Side-chain swaps in a nanobody modelled against a DUF5667 domain-containing protein

The target was a DUF5667 domain-containing protein from an Acidobacteriota bacterium, possibly a single domain of it, with the sequence MKPGWLTVAALGLLLAAPPGGAAQQPDYLTPEEVNLVRDTQEPNKRILLFLKFADERLLLFEKALAAPPGEAPADPAARKDMINNFIRALDDTAEVLETALDRGGVDLRKTRPLLIKTGAEFRKRLEQAQQTEPGQSEDLRYDFEDAVLAAEDLAELAKKIPETPIPPKGPVAAGQEGKEEEAAPPGKPTLKRRPAPPPKPK

The starting nanobody, numbered sequentially along the chain, was QVQLQESGGGLVQPGGSLRLSCAASGTDTLEYDAGWYRQAPGKERELVASIIFGDKILYAESVEGRFTISRDNVKNTLYLQMNSLKPEDTAMYYCRDERSDSWGQGTQVTVSS

The predicted pose of the binder on its target:
Amino acid sequence: MKPGWLTVAALGLLLAAPPGGAAQQPDYLTPEEVNLVRDTQEPNKRILLFLKFADERLLLFEKALAAPPGEAPADPAARKDMINNFIRALDDTAEVLETALDRGGVDLRKTRPLLIKTGAEFRKRLEQAQQTEPGQSEDLRYDFEDAVLAAEDLAELAKKIPETPIPPKGPVAAGQEGKEEEAAPPGKPTLKRRPAPPPKPK
Amino acid sequence: QVQLQESGGGLVQPGGSLRLSCAASGTDTLEYDAGWYRQAPGKERELVASIIFGDKILYAESVEGRFTISRDNVKNTLYLQMNSLKPEDTAMYYCRDERSDSWGQGTQVTVSS
């Protein structure tokens, strides 16, 4: 009985607002979220944080799809922005995971089941939303497909987390001395006789 | 719609402790995802601690090690144990059901000598 304070339609406009241009920060994040990402450096916690951002964007999208006609977002572009921000959050999650796997030295084993489970739950929620909102689903068909693929790709990436933590990559100085170059084979000088230049006319 | 009621705030000296409670009522529960947020005067609301995805806990860096979030699913109650309180922790503290995006009315925590 107290929905008046939230003005749910206004939330859709806020999600469309942030311009790109910050050096390494995703532009779909609020300033508070940017600060939180900067302050969250451990990869398992960063993954959890970006999953929270994704979940929040999916919740906004789900609410926008279910809103009564008088409370729907002002235009369909807002709904596309909401689902695209969800996709961006999943892509960022995958990037954190890929970076951690490449560097090694982080125990990601507890994060593996989290990603598989949340990916499956996100996919289920997207499928449910698509089936129960048929009038809106056609305009968003490719967006739904892209979102499902992002969730599936993240779960598949998580399956590559090894059962034994990857050792950290250290400096390469001790293990990567330059290859000894083999002596170049002696060049065989091959002299081609040049034909004499043609006489000049005048 | 979830109705949330915070309690346990008050005035405390630096270094003291408080335990906040958030009771959920209605048909929904805090069973899955819920969190504590705070807002100091003149500042934006910020995350303090959250339980998400059923059992994963995220803390803001400024409170990690000092605050502990927990949940009693039988009582539908979310807790925040706050130890080693600092003047910077002074704020209105809000409980949030992350799934329904429902907020409580808040409870004031004031840390001053």

All structures and binding effects described here were predicted by computation, and none was measured in an experiment.

The first variant, p.Tyr32Val, ranked far lower than the starting design. Tyr32, in the nanobody's CDR1, had made no consistent contact with the target, yet with valine in its place the complex could not be modelled with confidence. The contacts did not explain this, although the aromatic ring may have supported the shape of the binding loops.

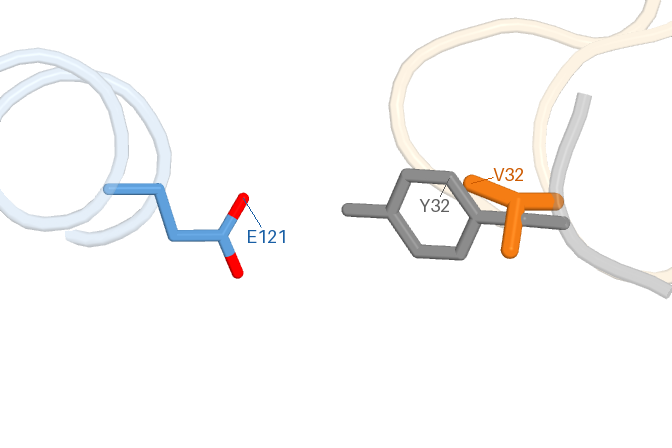
The p.Tyr32Val swap laid onto the earlier pose near target Glu121, with the old side chain in gray, the new one in orange and target residues in blue, as in the other close-ups. The close-ups each come from a single predicted structure, whose polar contacts are dashed; the discussion ignores those that don't recur across predictions.

With p.Asp101Val in CDR3, the modelled interaction got stronger. Both aspartate and valine only grazed target Lys63, so the swap created no substantial contact of its own. The gain appeared in CDR2, where nanobody Leu58 now rested against target Leu48 and Lys52 as well as Leu49. Removing the charge may have let the nanobody settle more closely, an indirect effect at most. This variant became the best design so far, and Val101 was carried forward.

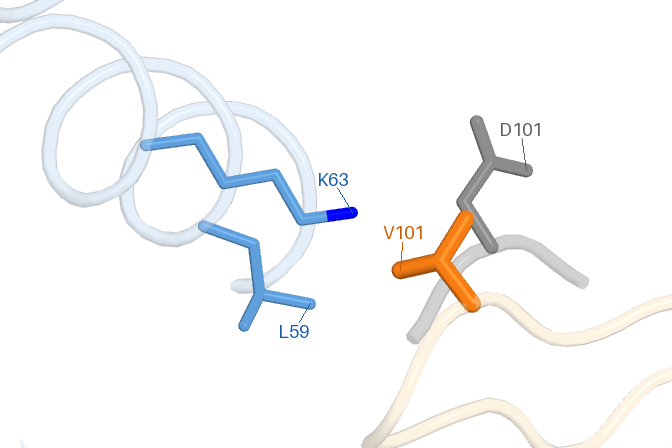
The p.Asp101Val swap, shown with target Leu59 and Lys63.

The p.Phe53Tyr variant ranked far below the best design so far. Phe53 of CDR2 had lain against target Leu48, Leu51, Lys52, Asp55, Leu114 and Thr118, a largely nonpolar patch formed by helical residues. Tyrosine added only a hydroxyl group, but no reliable binding mode was found for it. The patch probably had neither room for that group nor a suitable hydrogen-bonding partner.

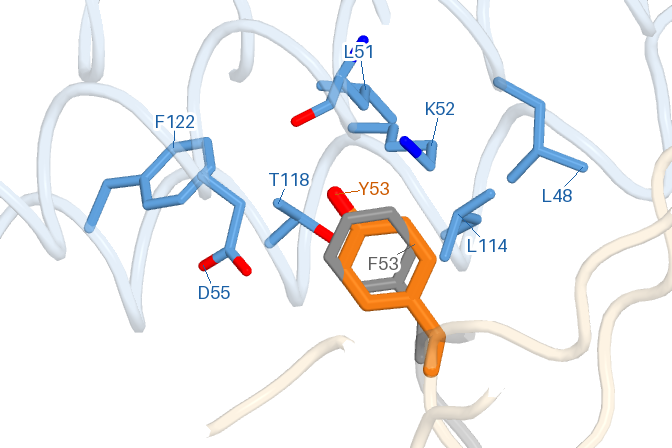
The p.Phe53Tyr swap among target Leu48, Leu51, Lys52, Asp55, Leu114, Thr118 and Phe122.

At the neighbouring position, p.Ile52Met made the modelled interaction much weaker. Methionine touched the same target residues as isoleucine, Leu48 and Lys52. However, nanobody Leu58 lost its hold on both of them, and nanobody Glu61 came away from target Asp39. A longer, more flexible side chain seemed a poor substitute for the compact, branched isoleucine, even though both are hydrophobic.

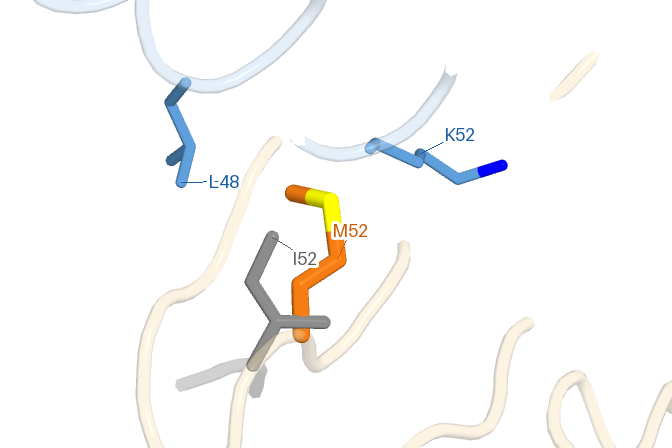
The p.Ile52Met swap beside target Leu48 and Lys52.

The CDR3 swap p.Glu98Tyr ranked lower than the best design so far. Glu98 had formed a salt bridge with target Lys52 while sitting near the like charge of target Glu56. Tyrosine removed that repulsion and leaned on Lys52, but could not pair with its charge. The nanobody shifted, and its Leu58 lost contact with Lys52, as did its Glu61 with target Asp39. The salt bridge was apparently worth more than relief from the nearby acid.

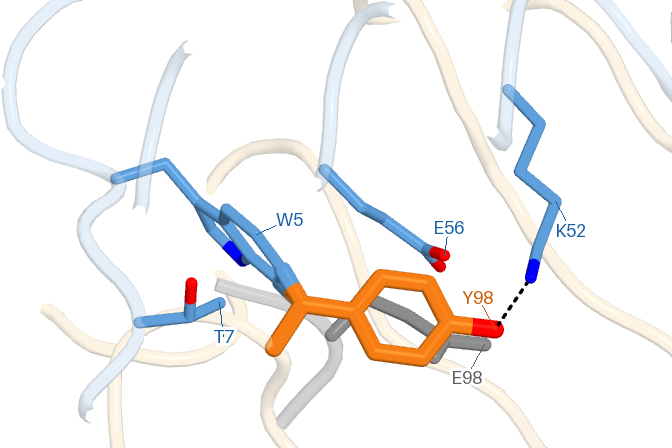
The p.Glu98Tyr swap with target Trp5, Thr7, Lys52 and Glu56, the old binder laid onto the new pose.

For p.Arg99Tyr, the ranking fell steeply. Arg99 of CDR3 had made a salt bridge with target Asp55, despite lying near target Arg125, and the tyrosine variant gave no dependable model of the complex. The result suggested that a long, positively charged side chain reaching Asp55 helped to anchor the loop in a way that a neutral ring could not.

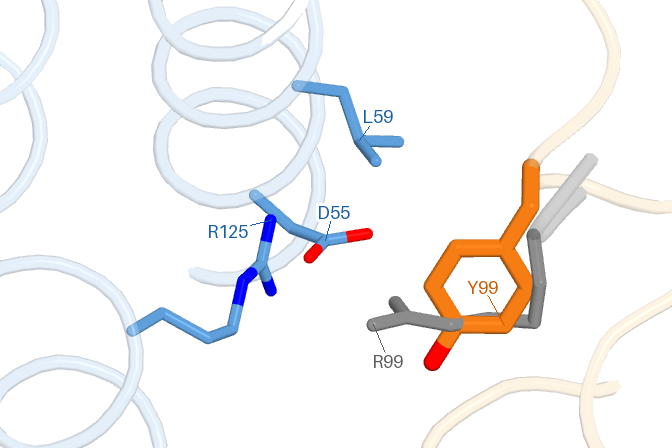
The p.Arg99Tyr swap laid onto the earlier pose, with target Asp55, Leu59 and Arg125.

Introducing p.Gly54Asn into CDR2 greatly weakened the modelled interaction. Neither residue made lasting contact with the target, so the contacts offered no explanation. Glycine can adopt backbone conformations that are costly for other residues, and it may have allowed the turn that presented the adjacent Phe53.

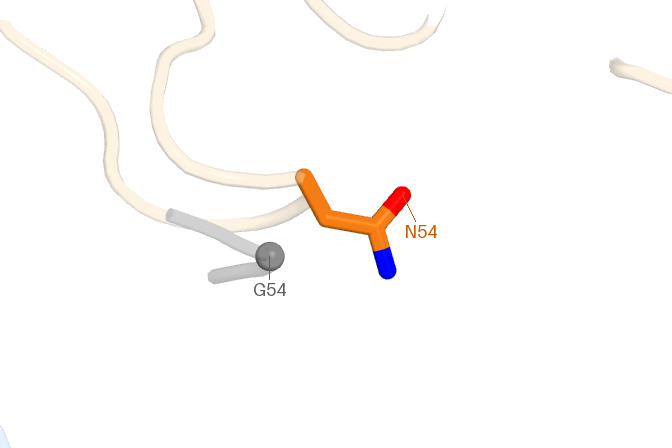
The p.Gly54Asn swap, with no target residue close enough to be drawn.

The variant carrying p.Arg96Gln ranked much lower than the best design so far. Arg96 of CDR3 had formed a salt bridge with target Glu56, close to the positive charge of target Lys52. With glutamine, the nanobody adopted a different pose altogether, in which the new residue lay against target Lys110. The arginine may therefore have helped to fix the orientation of the nanobody over these charged residues.

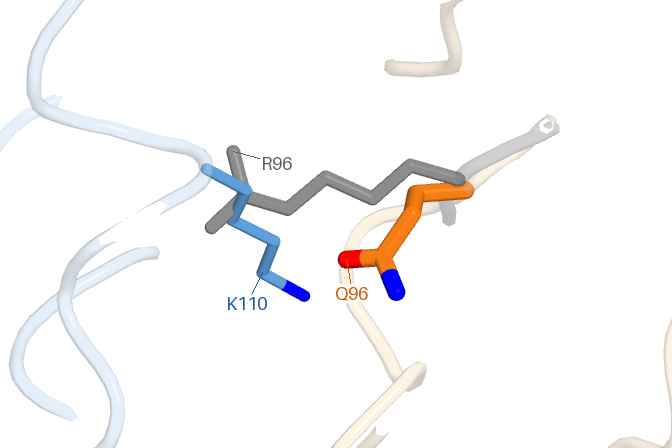
The p.Arg96Gln swap with target Lys110, the old binder laid onto the new pose.

After p.Ser100Asn, the ranking was essentially unchanged. Serine and asparagine alike made only glancing contact with target Lys63, and nanobody Leu58 slipped off target Lys52 at no evident cost. This CDR3 position at the rim of the interface seemed to tolerate another small polar residue without benefiting from it, and Ser100 was retained.

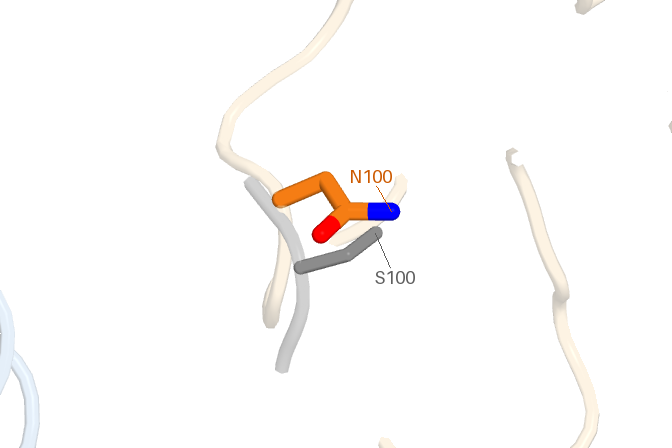
The p.Ser100Asn swap, with no target residue near enough to appear.

At the same position, p.Ser100Pro left the modelled interaction far weaker. Proline also just brushed target Lys63, but the pose moved: nanobody Phe53 lost target Leu114, and nanobody Leu58 lost target Leu48 and Lys52. Because asparagine had been tolerated, the likely cause was the backbone. Proline restricts its rotation and lacks an amide hydrogen, which could have reshaped CDR3 and unseated CDR2 in turn.

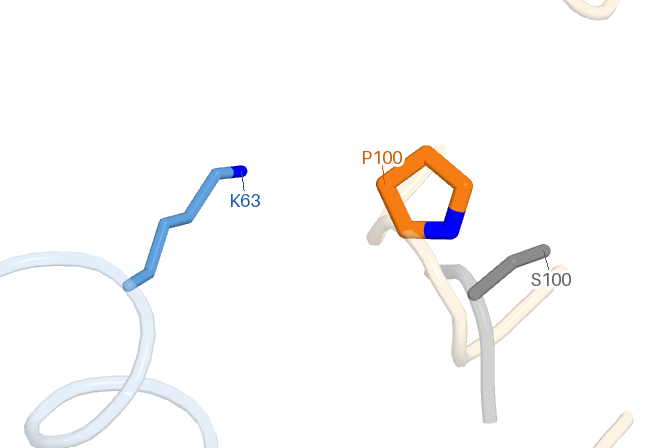
The p.Ser100Pro swap beside target Lys63.

The p.Glu98Asp variant ranked below the best design so far. Aspartate kept both the salt bridge with target Lys52 and the proximity to target Glu56, but the nanobody shifted and its Leu58 parted from target Leu48 and Lys52. With a side chain one methylene group shorter, the bridge was perhaps maintained at the expense of packing elsewhere. Charge alone was thus not sufficient at this position.

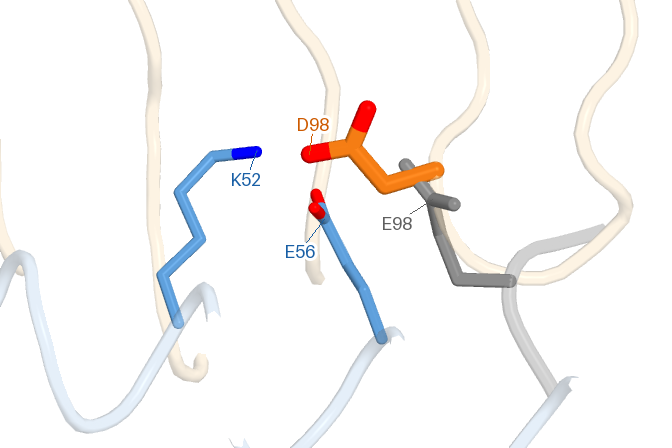
The p.Glu98Asp swap with target Lys52 and Glu56.

With p.Ile52Gln, the design dropped far down the ranking. Whereas isoleucine had nestled against target Leu48 and Lys52, glutamine yielded no trustworthy placement of the nanobody. Like methionine, it is flexible and lacks a branch near the backbone, and it would also have brought a polar amide to a surface offering a leucine and, presumably, the hydrocarbon stem of a lysine.

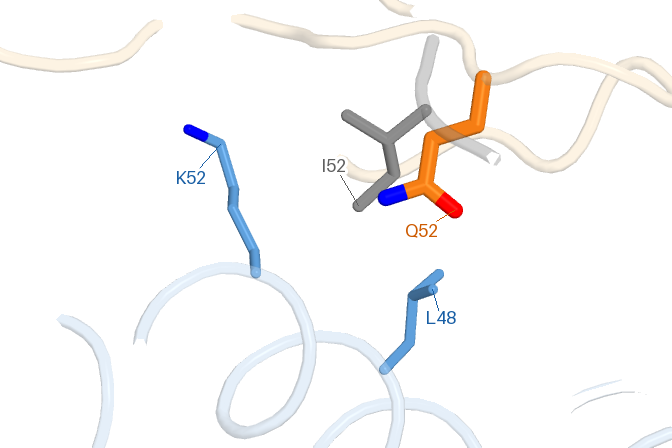
The p.Ile52Gln swap laid onto the earlier pose, with target Leu48 and Lys52.

The p.Glu98His swap made the modelled interaction weaker. Histidine gave up the salt bridge with target Lys52 and lay against target Leu59 instead. In the shifted pose, nanobody Phe53 exchanged target Leu114 for Phe122, and nanobody Leu58 exchanged target Leu48 and Lys52 for Lys45. These new contacts evidently did not compensate. Together with the tyrosine and aspartate variants, this implied that position 98 needed both the charge and the reach of glutamate.

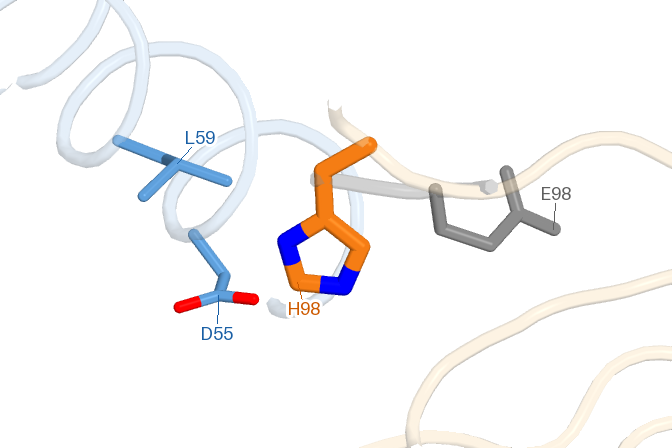
The p.Glu98His swap with target Asp55 and Leu59, the old binder laid onto the new pose.

The variant with p.Ile52Asp ranked far lower than the best design so far. The packing of isoleucine on target Leu48 and Lys52 gave way to a complex that could not be placed with any certainty. Aspartate might in principle have paired with the lysine, but burying a charge beside a leucine is costly. The methionine, glutamine and aspartate results all pointed to a preference for the nonpolar, branched shape of isoleucine.

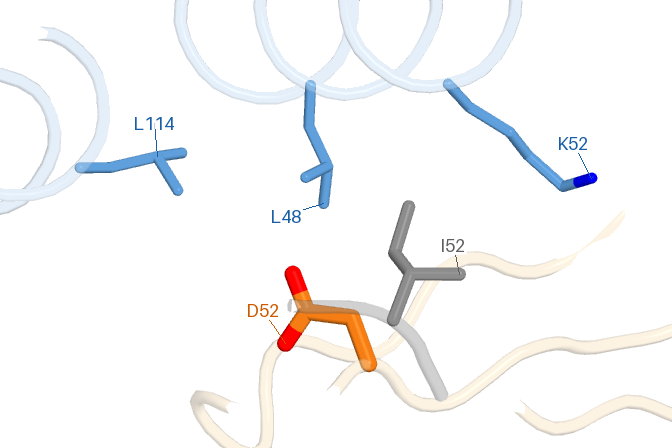
The p.Ile52Asp swap laid onto the earlier pose, with target Leu48, Lys52 and Leu114.

With p.Leu58Phe in CDR2, the design ranked higher and became the best design so far. Leucine had touched target Leu48, Leu49 and Lys52, whereas phenylalanine kept Leu49 and reached target Leu36 and Thr40. The pose shifted, bringing target Lys45 into a hydrogen bond with the backbone of nanobody Tyr59 and a salt bridge with framework residue Glu61, which no longer pressed against the acidic target Asp39. The larger ring probably filled this mostly nonpolar surface better, while the adjusted pose gave Glu61 a more suitable partner.

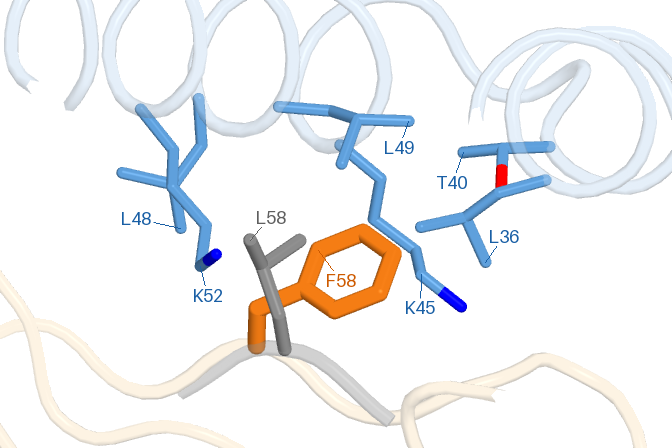
The p.Leu58Phe swap among target Leu36, Thr40, Lys45, Leu48, Leu49 and Lys52.

The best design overall was therefore p.Leu58Phe + p.Asp101Val. It ranked far higher than the starting nanobody, and its interface was predicted with confidence. Its sequence was QVQLQESGGGLVQPGGSLRLSCAASGTDTLEYDAGWYRQAPGKERELVASIIFGDKIFYAESVEGRFTISRDNVKNTLYLQMNSLKPEDTAMYYCRDERSVSWGQGTQVTVSS

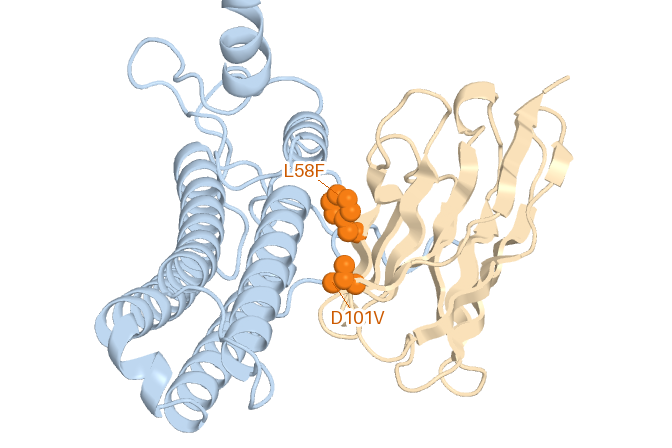
The whole final complex, with the target in pale blue, the nanobody in pale orange and the side chains that differ from the start as orange spheres.

Taken together, the predictions favored a binder that covered the nonpolar faces of the target's helices with closely fitted side chains. In the final model, nanobody Ile52 lay on target Leu48 and Lys52, Phe53 on Leu48, Leu51, Asp55 and Thr118, and Phe58 on Leu36, Thr40 and Leu49. The preferred residues were a branched aliphatic at position 52 and phenylalanine at 53 and 58. Nanobody Tyr37, Leu47 and Lys56 also contributed contacts but were not varied.

Around this core, the predictions favored long side chains of complementary charge: nanobody Glu98 for target Lys52, Arg99 for target Asp55, and Glu61 and Glu64 for target Lys45. Nanobody Arg96 was also worth keeping, although its bridge to target Glu56 was absent from the final model. Valine was preferred to aspartate at position 101, and position 100 accepted serine or asparagine. The models argued against polar or flexible replacements at 52, a hydroxyl on the ring at 53, shortening or neutralizing Glu98, removing the charge of either CDR3 arginine, and proline at 100. They also cautioned against treating Tyr32 and Gly54 as free positions merely because they made no regular contact with the target.